Designing a minibinder against a DUF2384 domain-containing protein

The target was a DUF2384 domain-containing protein from Cytophagales.

Target sequence: MATPSVRRGKVALPRGGFAHYEGSIRNKVALVYAAQAGVYIGTLFDAADLTGLHREQLAEMLSLSMKTLLRYQQENRRLGPASSEWLLKLIAIFRQGEIVFGSVDSFRAWLQKPAFGLGNQRPFDLLPTVSGMDLIADELSRIEYGTLA

Starting design, 94 residues: SASLFVDEDENGIISAQILKEDDELIEITADLDSEGGEEAFNAFKQVVVDILKEVAESEPIKIYVDADDVDEYVKETVSYAAEQLGVPLIYEND

This is the structural model for those sequences.
Amino acid sequence: MATPSVRRGKVALPRGGFAHYEGSIRNKVALVYAAQAGVYIGTLFDAADLTGLHREQLAEMLSLSMKTLLRYQQENRRLGPASSEWLLKLIAIFRQGEIVFGSVDSFRAWLQKPAFGLGNQRPFDLLPTVSGMDLIADELSRIEYGTLA
Amino acid sequence: SASLFVDEDENGIISAQILKEDDELIEITADLDSEGGEEAFNAFKQVVVDILKEVAESEPIKIYVDADDVDEYVKETVSYAAEQLGVPLIYEND
């Protein structure tokens, strides 16, 4: 008699906050090596937790379906270098934004409003590309240095 | 929301994955190629719906189907679930 089997569990393992990723995002060289090695899908779920963005939004920005992401999790498969770089840079940007704005929530709110230093574009609209994230990082650095003056 | 995904592998194992908002994954599987496979499929469909109704008490349900999937068991499972939950199918491209 064939009876359906049911299994339950979490898709992501427990992870530390930003400190867990510090070795991978400390500088550009570390990030490149980590991206080339590839991150596991748990990094996407951690990024959602750390940034407050929905996992579906992150998947969409990576052009990956949630079905594909779940399959990667079950296969314990690393993401490719481009997707890995994107996730690690996102985490790095949010760590920098938290430092500059005092909280992740404040930084996330800033992403949603037109920013003068970015040609009155919403920084949120720049997130889907690594080049767009670089523009955000440059703007965060300019804001940070201005507060030191 | 919780999302349902259904697939059948080359060995006749049908699986349904329900990913809840809190990252809990519920996986239901059944062997359609075993003796009594039609009864197994009917039980599979009902277990999927029963669990989705349980999950629906806490969060909305989204049911995804690959736009290119021609598998009749997969199509019947998602159609049955959509009917029983009163939600539309969301078609995805891979």

The binder's third strand, from Asp23 to Thr29, paired through backbone hydrogen bonds with the target's strand from Ser5 to Val11. The binder's first helix covered target Pro4 and Val6, while its first two strands lay against target Arg55, Met66, Lys67 and Leu70. Every structure and effect on binding described here was computed, and none was measured. Each trial swapped one or two binder residues in the best design so far, called the reference.

1. Ser3→Asn changed a first-strand residue with no steady target contact. The model predicted greatly improved binding, and this design became the reference. Asn3 hydrogen-bonded to target Arg55 and Glu56, probably because its longer amide side chain can both accept and donate hydrogen bonds. Binder Tyr64 and Glu92 also gained contacts with target Met66.

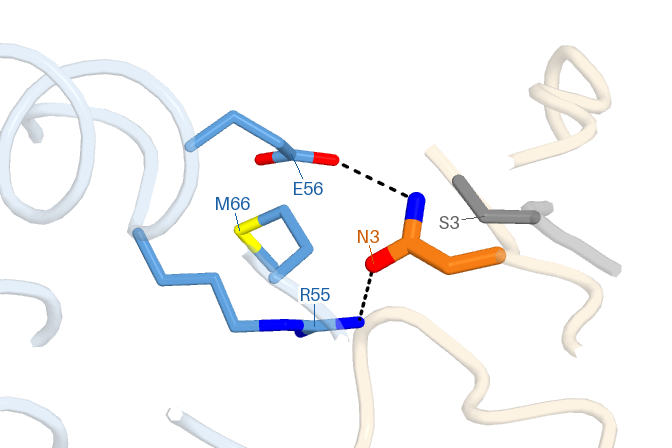
Ser3→Asn near target Arg55, Glu56 and Met66, with the old side chain gray, the new one orange and target residues blue. Throughout, dashed lines are the polar contacts of just the one model drawn; the text follows the consensus of the predictions, so the two can differ.

2. Leu25→Phe enlarged a third-strand residue that paired with the backbone of target Gly9 and packed against target Val11. For this swap, predicted binding was much lower. The complex could not be modelled with confidence, which left the reason uncertain, though a rigid ring may fit poorly where leucine sat.

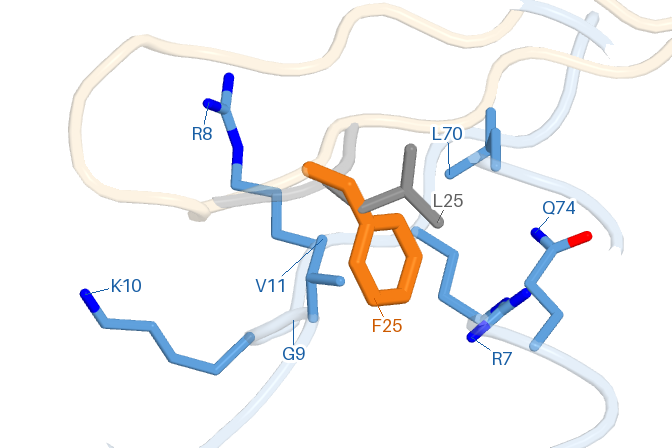
Leu25→Phe beside target Arg7 to Val11, Leu70 and Gln74.

3. Leu25→Phe was combined with Glu27→Ser. Further along the same strand, Glu27 had made a backbone hydrogen bond and a salt bridge to target Arg7. With both in place, the binder was predicted to fall far short of the reference. Again no reliable arrangement emerged. Phenylalanine alone had done similar damage, so little could be learned about serine.

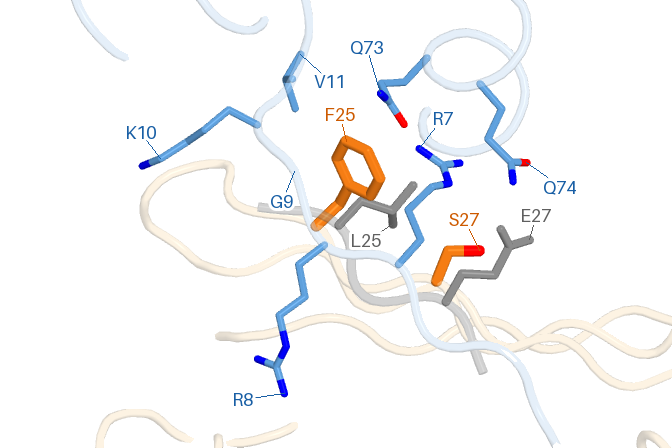
Leu25→Phe and Glu27→Ser near target Arg7, Gly9 and Val11.

4. Asp23→Asn accompanied Leu25→Phe. Asp23, opening the third strand, had paired with target Val11, packed against it and Phe45, and formed a salt bridge with Arg55. The model indicated impaired binding. Asn23 held only the Val11 contacts, while Phe25 kept its backbone bond and lay on target Arg7, Gly9 and Lys10 instead of Val11. The drop was smaller than with phenylalanine alone, hinting that asparagine had helped.

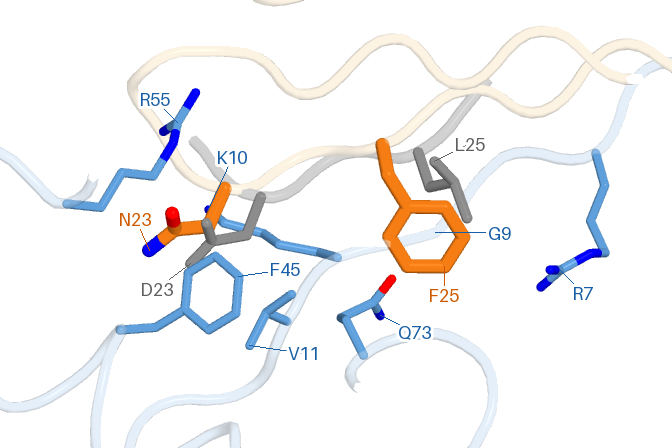
Asp23→Asn and Leu25→Phe near target Gly9, Val11, Phe45 and Arg55.

5. Leu25→Phe was paired with Glu92→Gln. Glu92, in the fifth strand, had rested on target Ser65 and Met66 and hydrogen-bonded to the Met66 backbone. For this pair, computed binding was far lower. Gln92 kept the hydrogen bond and the Ser65 contact. Phe25 again missed target Val11 and, given its showing alone, was the likelier cause.

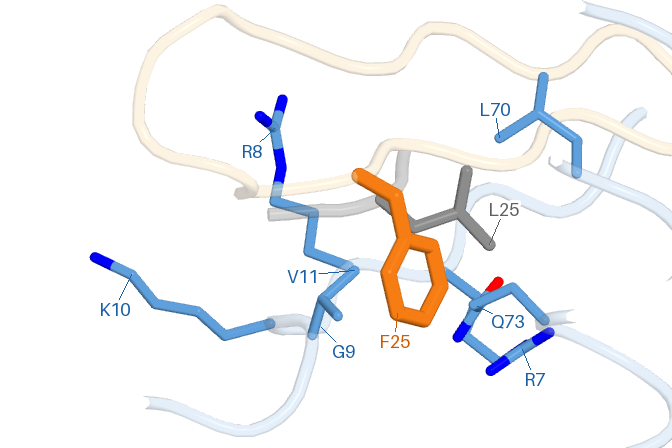
Leu25→Phe near target Arg7, Gly9, Lys10 and Val11.

6. Phe44→His and Asp66→His changed a first-helix residue that only grazed target Pro4 and a fourth-strand residue with no lasting target contact. With these swaps, the binder underperformed the reference in the prediction. Neither histidine gained a contact, so the interface offered no explanation. Losing phenylalanine may have weakened the binder's own packing.

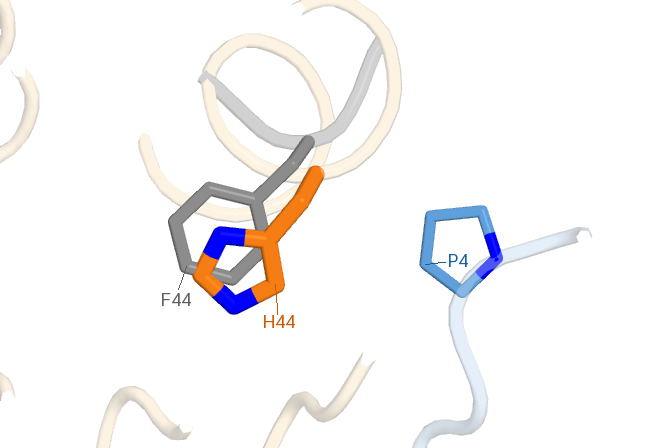
Phe44→His near target Pro4.

7. Ser3's replacement was changed again by Asn3→Thr, together with Glu92→Arg. Asn3 had bonded to target Arg55 and Glu56, and Glu92 to the backbone of target Met66. The model predicted severely impaired binding and could not place the binder confidently. Threonine may have lacked the reach, or arginine may have been repelled by target Lys67, but the effects could not be separated.

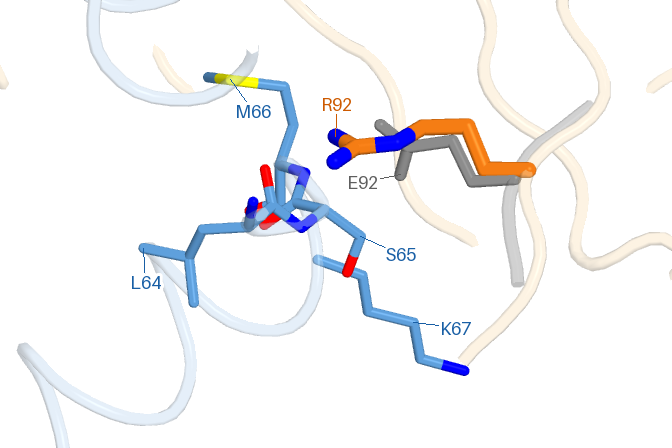
Glu92→Arg near target Ser65, Met66 and Lys67, with the variant laid onto the earlier design's pose.

8. Leu25→Gln came with Glu39→Met. Leu25 had packed against target Val11, and Glu39, in the first helix, against target Met1. For these swaps, modelled binding was much lower. Gln25 kept the backbone bond to target Gly9, but both packing contacts disappeared. A polar amide was probably a poor partner for valine, though either swap could have contributed.

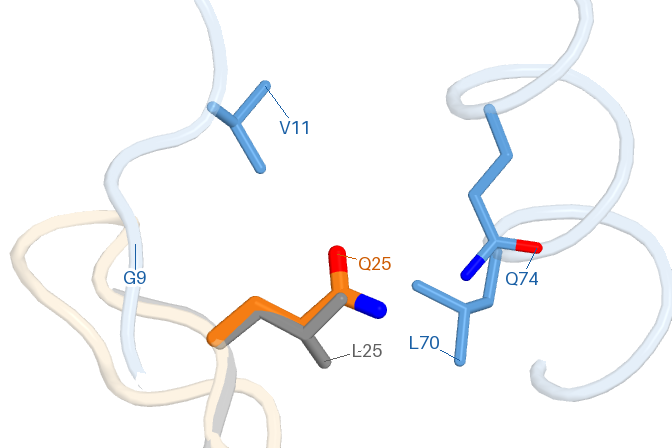
Leu25→Gln near target Gly9, Val11, Leu70 and Gln74.

9. Asp22→Glu joined Leu25→Arg, another replacement of the leucine on target Val11. Asp22, in a loop, had held target Lys10 through a backbone hydrogen bond and a salt bridge. With both in place, the binder was expected to perform far below the reference. Glu22 lost the salt bridge, while Arg25 still touched target Val11 and bonded to Gln73. Merely touching Val11 was apparently insufficient, perhaps because a positive charge was unwelcome beside the target's basic strand.

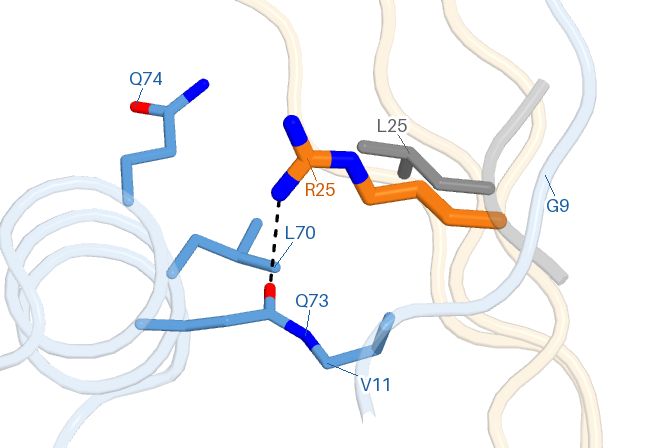
Leu25→Arg near target Gly9, Val11 and Gln73.

10. Leu19→Tyr was tried with Glu27→Asn. Second-strand Leu19 had packed on target Arg55 and bonded to it through the backbone, and Glu27 had engaged target Arg7. The model's output pointed to impaired binding. Tyr19 kept its backbone bond but lay against target Leu70 and Gln74, and Asn27 retained only its backbone pairing. Binder Asp23 also stopped packing on target Val11 and Phe45, so the larger ring may have disturbed that corner.

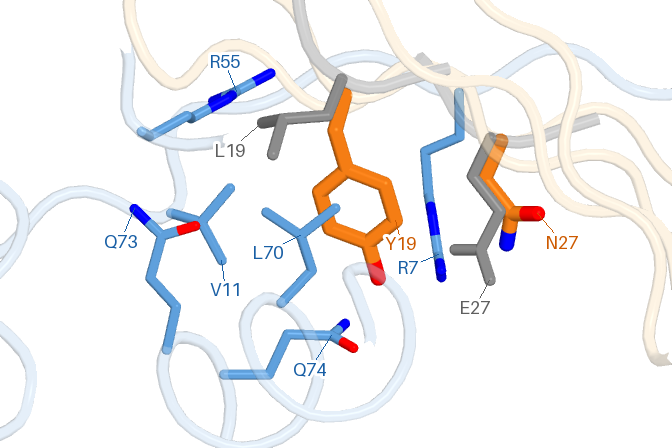
Leu19→Tyr and Glu27→Asn near target Arg7, Arg55, Leu70 and Gln74.

11. Asp23→Leu and Tyr64→Val changed the aspartate beside target Val11, Phe45 and Arg55, and a fourth-strand tyrosine lying on target Met66. For this pair, predicted binding was lower. Leu23 kept its backbone pairing and the Phe45 contact but lost the others. Val64 seemed too short to reach target Met66, and binder Glu92 lost its bond there too. Neither swap was tested alone.

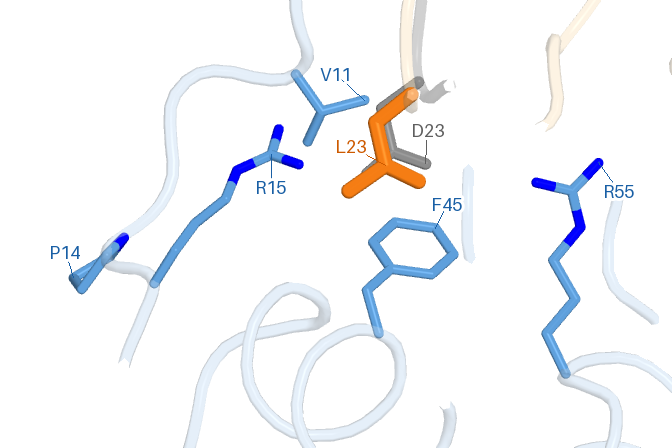
Asp23→Leu near target Val11, Phe45 and Arg55.

12. Asp23→Asn and Glu27→Ser removed the acids that formed salt bridges with target Arg55 and Arg7, respectively. With these swaps, the binder was predicted to outperform the reference, and it became the new one. Both residues kept their backbone pairing, and Asn23 packed against target Ala12 and Phe45. The salt bridges thus appeared dispensable, possibly because charged groups are costly to strip of water. Neither swap could claim the gain alone.

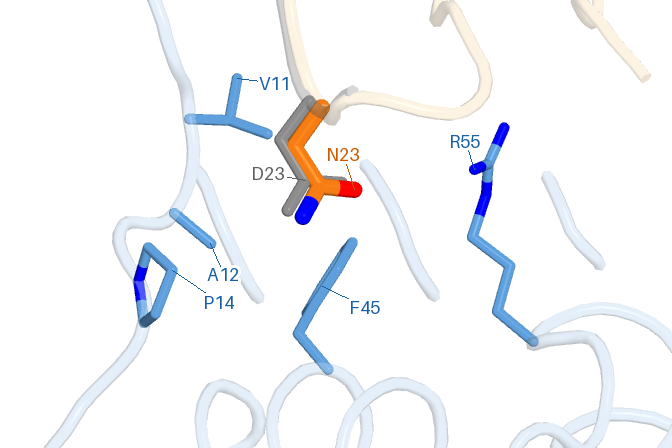
Asp23→Asn near target Val11, Ala12, Phe45 and Arg55.

13. Gln17→Leu came with Glu92→Gln. Second-strand Gln17 had packed on target Leu70, while Glu92 now bonded to the backbone of target Met66 and Lys67. The model predicted impaired binding. Leu17 shifted to target Gln74, Gln92 only brushed target Ser65, and binder Tyr64 left target Met66. A looser hold around Met66 was a plausible cause.

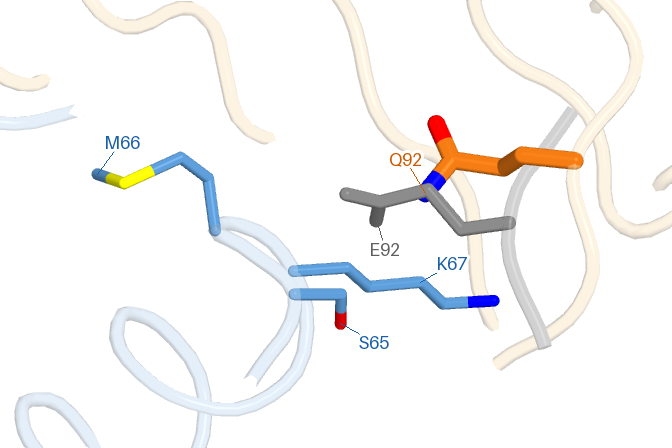
Glu92→Gln near target Ser65, Met66 and Lys67.

14. Gln17→Leu was then made alone, replacing the glutamine on target Leu70. For this swap, computed binding was far lower. Leu17 touched both target Leu70 and Gln74, but binder Tyr64 again lost target Met66, and Asn23 lost target Ala12. Leucine may have shifted the binder unfavorably. The comparison also suggested that Gln92 had softened the previous loss.

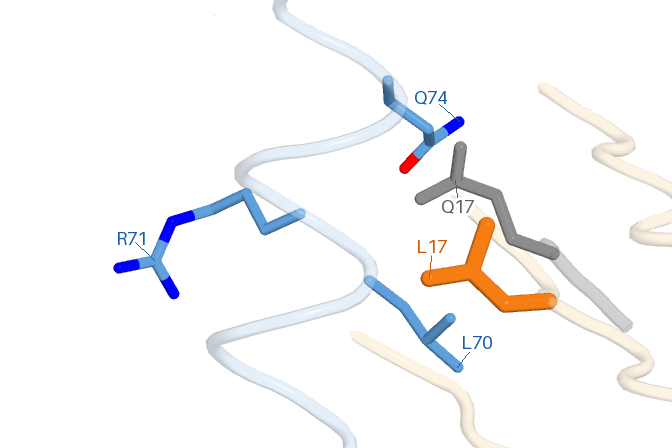
Gln17→Leu near target Leu70, Arg71 and Gln74.

15. Glu92→Gln and Asp94→Asn turned two terminal acids into amides. Glu92 had contacted target Ser65 to Lys67, and Asp94 had hydrogen-bonded to target Ser65 and Thr68. With both in place, the binder beat the reference in the prediction and replaced it. Gln92 kept the bond to the target's Met66 backbone, and Asn94 the bond to Ser65. Binder Ser1 gained target Glu56, and Leu19 gained target Phe45. Neutral amides may have preserved the key bonds at less cost, although their shares were unresolved.

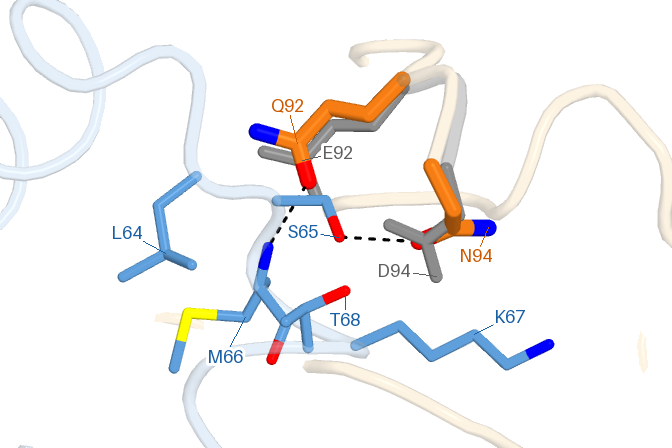
Glu92→Gln and Asp94→Asn beside target Leu64 to Thr68.

16. Glu39→Ala shortened a helix residue that by now made only glancing contact with target Met1. The model predicted greatly impaired binding. Ala39 had no steady target contact, and distant contacts rearranged, with binder Leu19 losing target Phe45. These changes did not explain so large a drop.

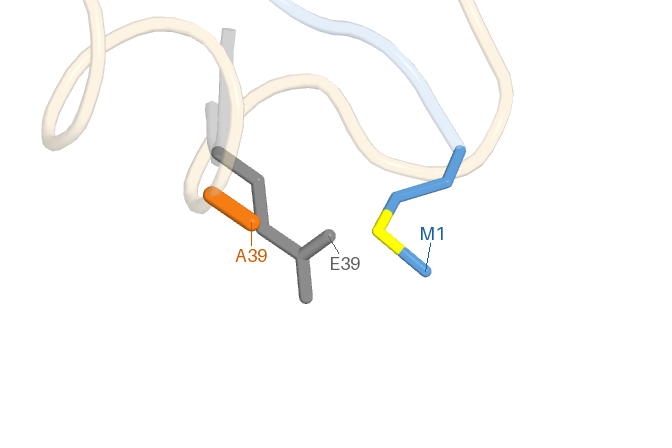
Glu39→Ala near target Met1.

The best design came from trial 15 and carried Ser3→Asn, Asp23→Asn, Glu27→Ser, Glu92→Gln and Asp94→Asn. Its interface was modelled confidently, and its predicted binding was far better than the starting design's.

Final design: SANLFVDEDENGIISAQILKEDNELISITADLDSEGGEEAFNAFKQVVVDILKEVAESEPIKIYVDADDVDEYVKETVSYAAEQLGVPLIYQNN

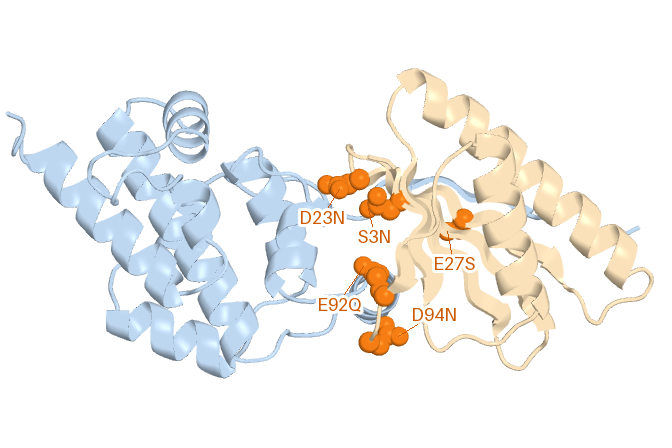
The whole final complex, with the target pale blue, the binder pale orange and side chains that differ from the start as orange spheres.

For this target, the predictions favored a binder strand paired with target Ser5 to Val11, with hydrophobic side chains covering target Pro4 and Val6. On the binder, they favored asparagine at position 3 near target Arg55, and leucine at 25 against target Val11. Neutral polar residues were favored in pairs, at 23 and 27 along the strand and at 92 and 94 near target Ser65, so oppositely charged partners for the target's arginines were not always needed.

The predictions argued against phenylalanine at binder position 25, leucine at 17 and alanine at 39. With less certainty, because the swaps came in pairs, they also disfavored glutamine or arginine at 25 and arginine at 92, and supported keeping binder Leu19, Asp22, Phe44 and Tyr64.